# Substitutions in a minibinder against Campylobacter lari Cla_1413

The binder covers a patch of Cla_1413, a UPF0102 protein from Campylobacter lari, formed by one face of a helix and the neighbouring loops and strands. The surface mixes aromatic side chains and a methionine with lysines, glutamates and small polar groups.

Target sequence: MALSQYLFGIKGEDIACEYLKNKDFEILERNFHSKFGEIDIIAKKDKILHFIEVKSTQGNYEVAYRLDGKKYNKIIKTIEYYFMKHKSNENFQLDLLCVYKDDIKLLENISY

Starting 64-residue minibinder: MSERRRFVNEVAALFDEAAREGRYANSPRFRRLYSLVSDVASDDDEVDDEDMEIAEEALAFLQQ

Computed backbone of the complex, before any changes:
């Protein structure tokens, strides 16, 4: 991986976090990992827990709401693991946050 | 079969029985733990510390 692409990936997540903060989200965790997978950002707004996947892209939109079944299952298992670890049971959403060069779009409540 | 694998399988079996009886039908926590422990039980790999944590938490749920 070229250094500039690596640094671009880091910037994308940082941009995502700033966007969410400006929309009154409280960032709870970043890069939550489990044996099943990982979640880029976990945030809270209006008593709703948001599990957020971040995509940085320039050209091709693929709406992640139709994630293939394997990817979706991994995310769901990681969310289940999160709730087990925190001994919590909150209303939640799975969101996709797309970071482009000049635009940011939050696609809320994606599902398979 | 290892002691860890036997433990995991027993906890999974307890969840299967509880599900058949409808005992925790309205519990999102039961559903999530069932999903997690079922994955651990179906996996042929050696039971690691994370797998044991899942099984132990699942058993604790059934005991209270």
């Amino acid at each position: 991986m070229a250094l500039s692409q690596y640094l671009f990936g880091i910037k994308g997540e940082d941009i995502a976090c700033e966007y969410l903060k400006n929309k009154d989200f409280e960032i709870l965790e970043r890069n939550f990992h489990s044996k099943f997978g990982e979640i880029d950002i976990i945030a809270k707004k209006d008593k709703i827990l948001h599990f957020i996947e971040v995509k940085s892209t320039q050209g091709n939109y693929e709406v992640a709401y139709r994630l293939d079944g394997k990817k979706y299952n991994k995310i769901i298992k990681t969310i289940e693991y999160y709730f087990m670890k925190h001994k919590s049971n909150e209303n939640f959403q799975l969101d996709l946050l797309c970071v482009y060069k000049d635009d940011i779009k939050l696609l809320e409540n994606i599902s398979y | 079969m290892s002691e860890r694998r036997r433990f995991v399988n027993e906890v999974a079996a307890l969840f299967d029985e509880a599900a058949r009886e409808g005992r925790y039908a309205n519990s999102p926590r039961f559903r999530r733990l069932y999903s997690l422990v079922s994955d651990v039980a179906s996996d042929d790999d050696e039971v690691d510390d994370e797998d044991m944590e899942i099984a132990e938490e699942a058993l604790a749920f059934l005991q209270q």

However plausible they look, the structures and binding effects described here are computed, not measured. Each mutant is built on the incumbent, the best design so far, and replaces it only by ranking higher.

## Tyrosine in place of Glu53, methionine in place of Ile54

With tyrosine in place of Glu53 and methionine in place of Ile54, both in helix 3, the binder likely ranks below the starting design. Neither version docks reliably in the model, so no contacts explain the difference. The starting design remains the incumbent.

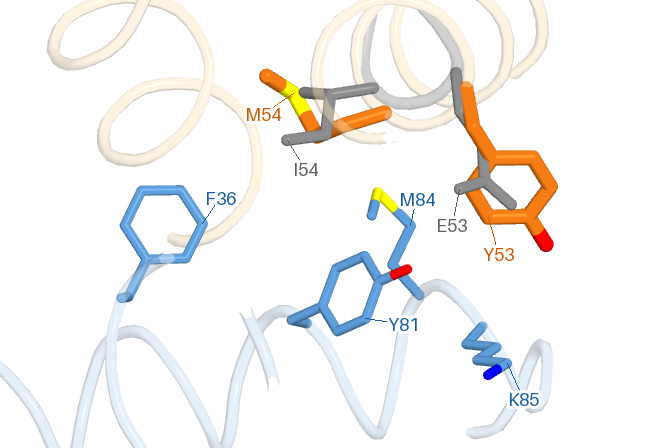
Tyr53 and Met54 (orange) replace Glu53 and Ile54 (gray), with target Phe36, Tyr81, Met84 and Lys85 in blue. Throughout, dashed lines are the polar contacts of just the one model drawn; only those that persist from model to model count as bonds in the text.

## Histidine in place of Ser35

If histidine goes in place of Ser35 in helix 2, binding is likely to be comparable. The binder still has no dependable placement to interpret, and serine stays.

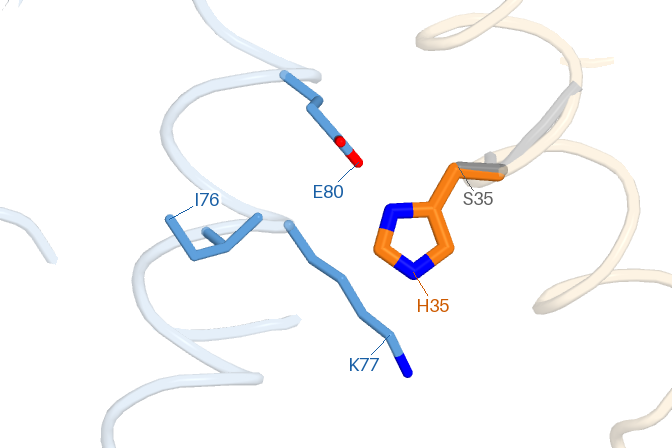
Histidine replaces Ser35, shown with target Ile76, Lys77 and Glu80.

## Arginine in place of Pro28, alanine in place of Asp39

In the mutant with arginine in place of Pro28 and alanine in place of Asp39, predicted binding is stronger than in the incumbent. A defined interface now appears along helix 2. Arg28 lies against target Asn89 and hydrogen-bonds to its backbone and to target Asn91, while Ala39 rests on target Phe36.

Arginine supplies hydrogen-bond donors that proline lacks, and alanine probably suits an aromatic neighbour better than a carboxylate does. The credit cannot be divided, and both substitutions carry forward.

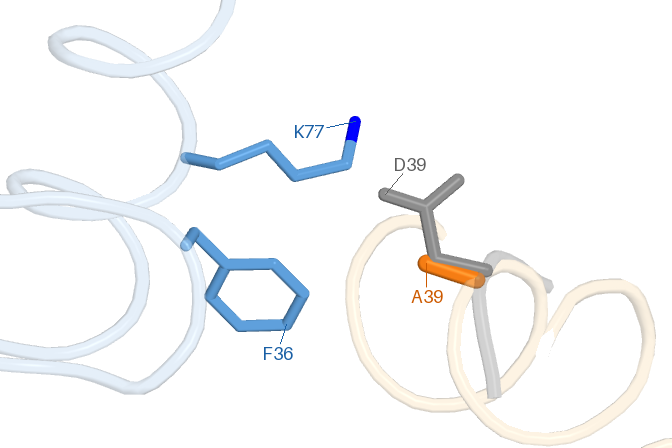
Alanine replaces Asp39, shown with target Phe36 and Lys77.

## Serine in place of Asp51

With serine in place of Asp51 in helix 3, the binder likely ranks far above the incumbent. Aspartate presses against target Lys35 and forms a salt bridge, whereas serine makes a hydrogen bond to it. Shedding a charge in this acidic stretch of the binder may ease repulsion or desolvation, but the contacts alone do not explain so large a gain. Ser51 is kept.

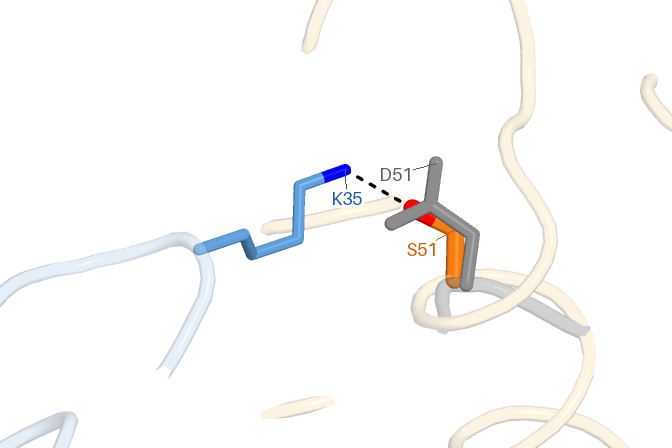
Serine replaces Asp51, shown with target Lys35.

## Glutamine in place of Arg28, histidine in place of Arg32

If helix 2 takes glutamine in place of Arg28 and histidine in place of Arg32, binding is expected to be similar. Gln28 loses the arginine's hydrogen bonds and only grazes target Asn89. His32 still meets target Glu80 and Phe83 but gives up a hydrogen bond to Asn89. These polar links may be worth little, or the substitutions may offset each other. Both arginines stay.

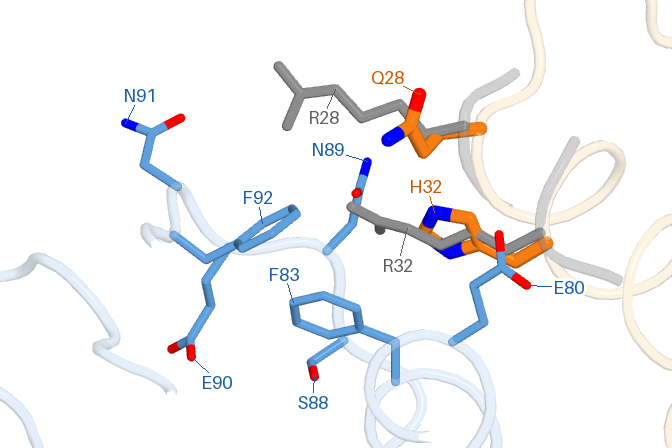
Gln28 and His32 replace the arginines, shown with target Glu80, Phe83 and Ser88 through Phe92.

## Phenylalanine in place of Arg32

In the mutant with phenylalanine in place of Arg32, the modelled association is stronger than the incumbent's. The ring keeps the contacts with target Glu80 and Phe83, and trades the hydrogen bond to target Asn89 for packing against target Phe92.

Binder Arg28 now also reaches that phenylalanine and gains hydrogen bonds to target Asn89 and the Glu90 backbone. A close approach of like charges between binder Arg29 and target Lys87 disappears. An aromatic cluster plausibly seats this end of helix 2 better, and Phe32 joins the incumbent.

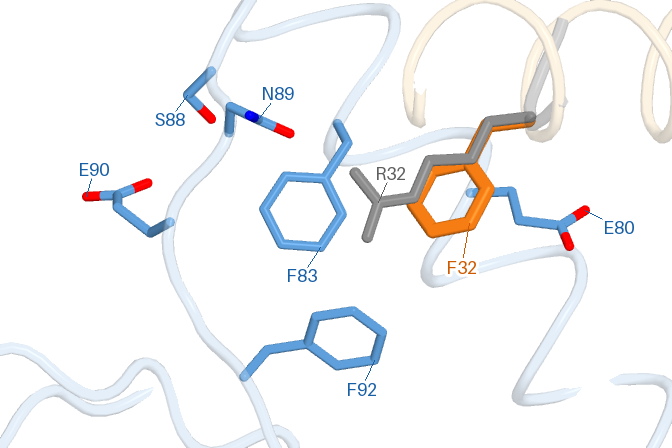
Phenylalanine replaces Arg32, with target residues including Glu80, Phe83, Asn89 and Phe92.

## Glutamine in place of Ala39

With glutamine in place of Ala39, the binder likely ranks alongside the incumbent. Both side chains lie against target Phe36 and Lys77, so the longer one finds no new partner. Alanine stays.

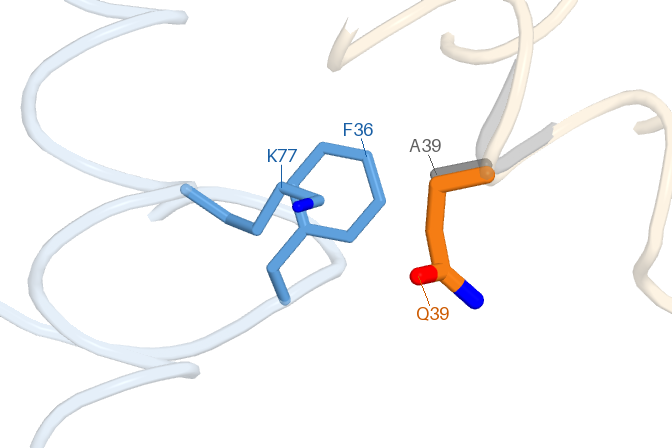
Glutamine replaces Ala39, shown with target Phe36 and Lys77.

## Leucine in place of Glu57

If leucine goes in place of Glu57 in helix 3, binding is likely to be poorer. Either residue contacts target Met84, but in the mutant binder Glu53 loses touch with that methionine, and binder Arg29 loses its hydrogen bond to the backbone of target Phe83. Leucine looks a natural partner for methionine, yet it seems to unsettle its neighbours. Glu57 is retained.

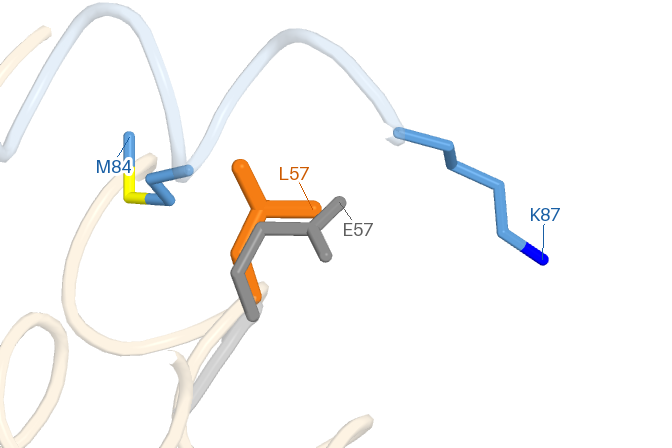
Leucine replaces Glu57, shown with target Met84 and Lys87.

## Histidine in place of Phe32

In the mutant with histidine in place of Phe32, computed binding is weaker than in the incumbent. The smaller, more polar ring holds target Glu80 and Phe83 but misses Phe92. Binder Arg28 lets go of target Phe92 and the Glu90 backbone, while binder Arg29 loses its backbone hydrogen bond and again sits near target Lys87. Aromaticity alone appears insufficient, and Phe32 stays.

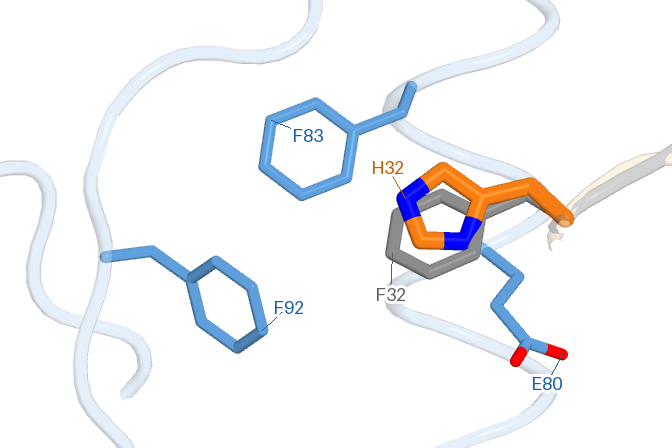
Histidine replaces Phe32, shown with target Glu80, Phe83 and Phe92.

## Leucine in place of Glu53

With leucine in place of Glu53, the binder is predicted to rank level with the incumbent. Glutamate hydrogen-bonds to target Tyr81, leans on Met84 and Lys85, and forms a salt bridge with that lysine. Leucine keeps only the methionine contact. Binder Glu50 picks up a hydrogen bond to target Tyr81, which may compensate. The substitution is not kept.

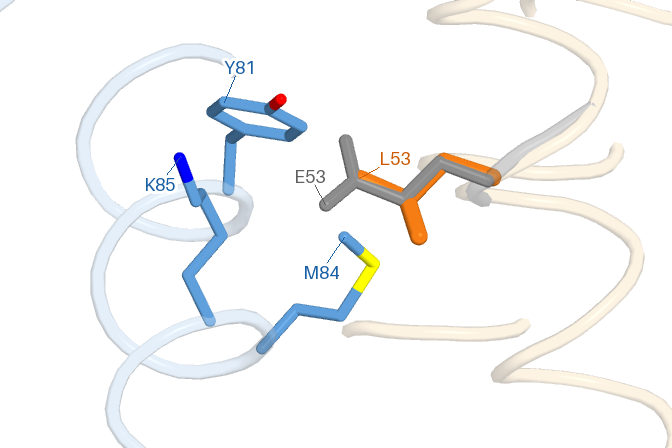
Leucine replaces Glu53, shown with target Tyr81, Met84 and Lys85.

## Tyrosine in place of Ile54

If tyrosine goes in place of Ile54, binding is likely to be much the same. It keeps isoleucine's contacts with target Phe36, Tyr81 and Met84 and adds target Lys35. However, binder Leu36 parts from target Phe36, and binder Glu53 no longer packs against target Lys85. Gains and losses may cancel, and Ile54 remains.

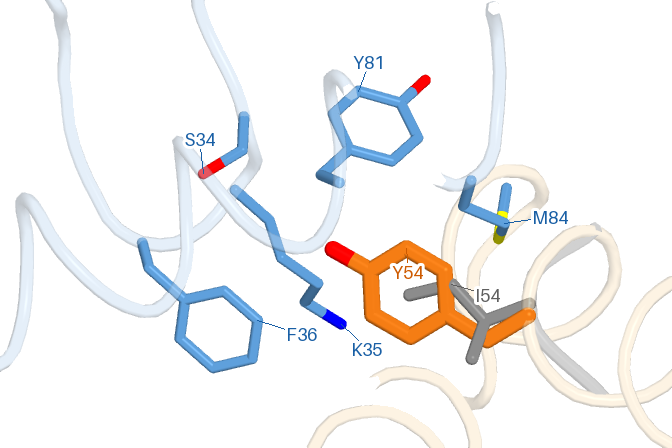
Tyrosine replaces Ile54, shown with target Ser34, Lys35, Phe36, Tyr81 and Met84.

## Threonine in place of Glu53

In the mutant with threonine in place of Glu53, predicted binding is about as strong as in the incumbent. Threonine gives up the glutamate's polar links and merely brushes target Met84, while binder Glu50 again hydrogen-bonds to target Tyr81. Glu53 stays, though its salt bridge looks dispensable.

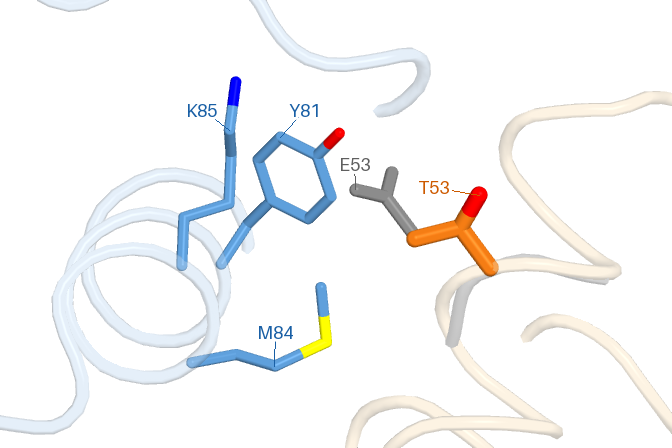
Threonine replaces Glu53, shown with target Tyr81, Met84 and Lys85.

## Valine in place of Asp48

With valine in place of Asp48, in the loop before helix 3, the binder likely ranks beside the incumbent. Aspartate's salt bridge to target Lys35 gives way to a glancing contact, and binder Ser51 loses its hydrogen bond to that lysine. Binder Asp43 forms a salt bridge to it instead, perhaps covering the loss. Asp48 is retained.

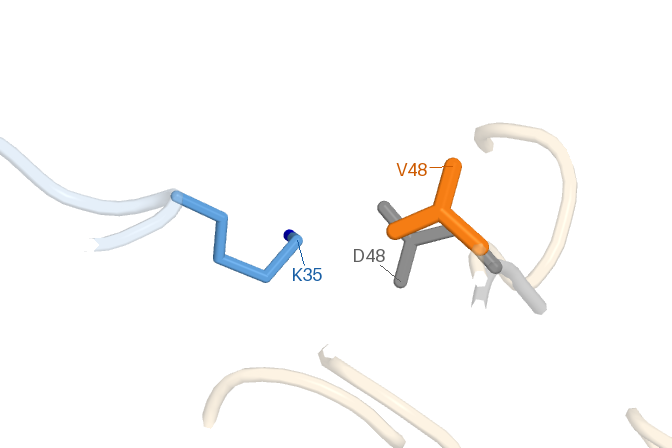
Valine replaces Asp48, shown with target Lys35.

## Lysine in place of Phe32

If lysine goes in place of Phe32, binding is expected to be far poorer. Lysine touches target Phe83 and hydrogen-bonds to Asn89, but abandons Glu80 and Phe92. Binder Arg28 loses the contacts it gained with Phe32, and binder Arg29 again approaches the like charge of target Lys87.

A new salt bridge from binder Asp43 to target Lys35 does not rescue the mutant. A slender, charged chain is probably a poor filler for this aromatic site, and Phe32 stays.

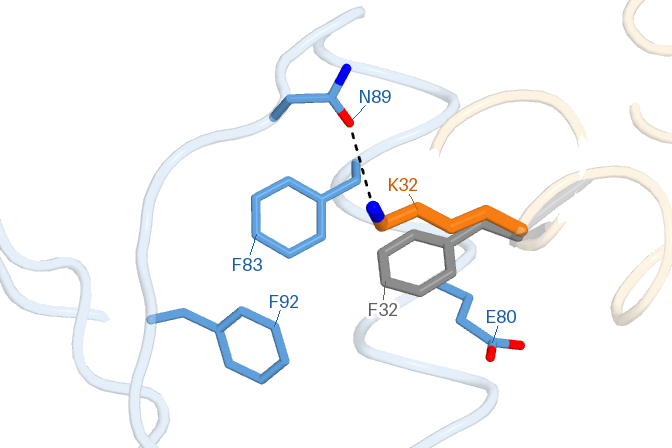
Lysine replaces Phe32, shown with target Glu80, Phe83, Asn89 and Phe92.

## Aspartate in place of Glu53

In the mutant with aspartate in place of Glu53, modelled binding roughly matches the incumbent's. The shorter acid loses the hydrogen bond and salt bridge and only skims target Met84 and Lys85, again suggesting that these contacts add little. The incumbent is unchanged.

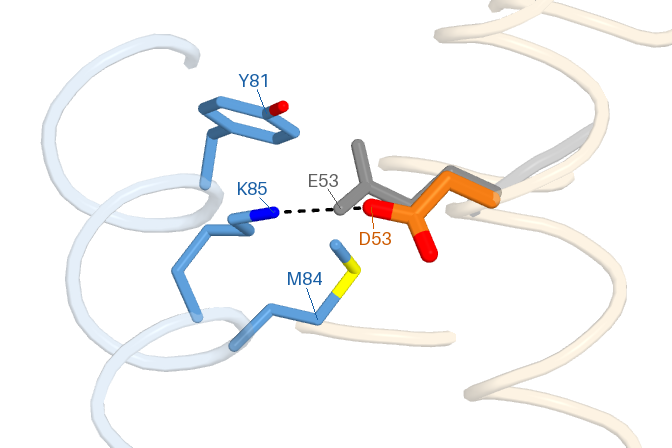
Aspartate replaces Glu53, shown with target Tyr81, Met84 and Lys85.

## Isoleucine in place of Phe32, aspartate in place of Ser51

With isoleucine in place of Phe32 and aspartate in place of Ser51, the binder likely ranks below the incumbent. Ile32 meets target Glu80 and Phe83 but not Phe92, and Asp51 exchanges serine's hydrogen bond for packing and a salt bridge with target Lys35. Binder Arg28 and Arg29 lose hydrogen bonds to target Asn89 and the Phe83 backbone, respectively. Earlier mutants make both substitutions suspect, but their effects cannot be separated here. Neither is kept.

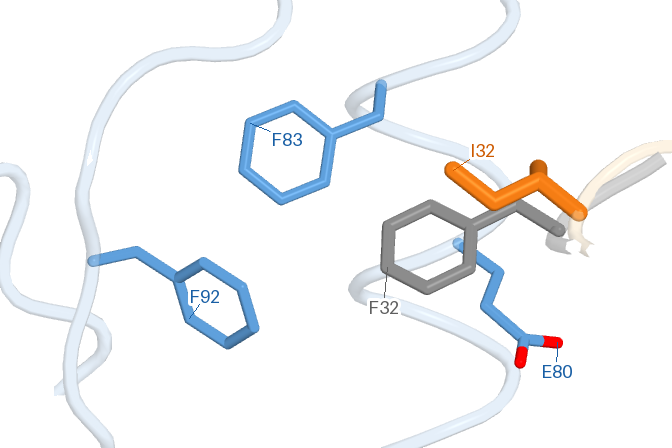
Isoleucine replaces Phe32, shown with target Glu80, Phe83 and Phe92.

## Arg28, Phe32, Ala39 and Ser51 together

The best design carries these four substitutions. It has a confidently modelled interface and is predicted to bind far better than the starting design.

Final sequence: MSERRRFVNEVAALFDEAAREGRYANSRRFRFLYSLVSAVASDDDEVDDESMEIAEEALAFLQQ

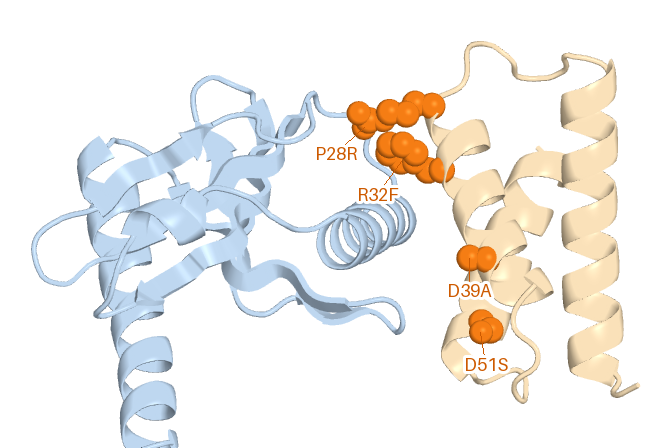
The final complex, with the target pale blue, the binder pale orange and the substituted side chains as orange spheres.

The predictions favor a large, nonpolar aromatic ring at binder position 32, against target Glu80, Phe83 and Phe92. Of the residues tried there, only phenylalanine reaches all three. Beside it, binder Arg28 and Arg29 hydrogen-bond to the target backbone. Binder Leu33, Leu36, Ala39, Val40 and Ile54 cover the hydrophobic patch of target Phe36, Tyr81 and Met84, although the leucines and valine are untested. Position 39 also accepts glutamine, and position 54 tyrosine.

Near target Lys35, the models prefer a small, neutral serine to aspartate at position 51, with a nearby acid supplying the salt bridge. Position 53 tolerates leucine, threonine or aspartate without gain. The predictions argue against lysine, arginine or histidine at 32, leucine at 57 and, at least in the starting design, Tyr53 paired with Met54.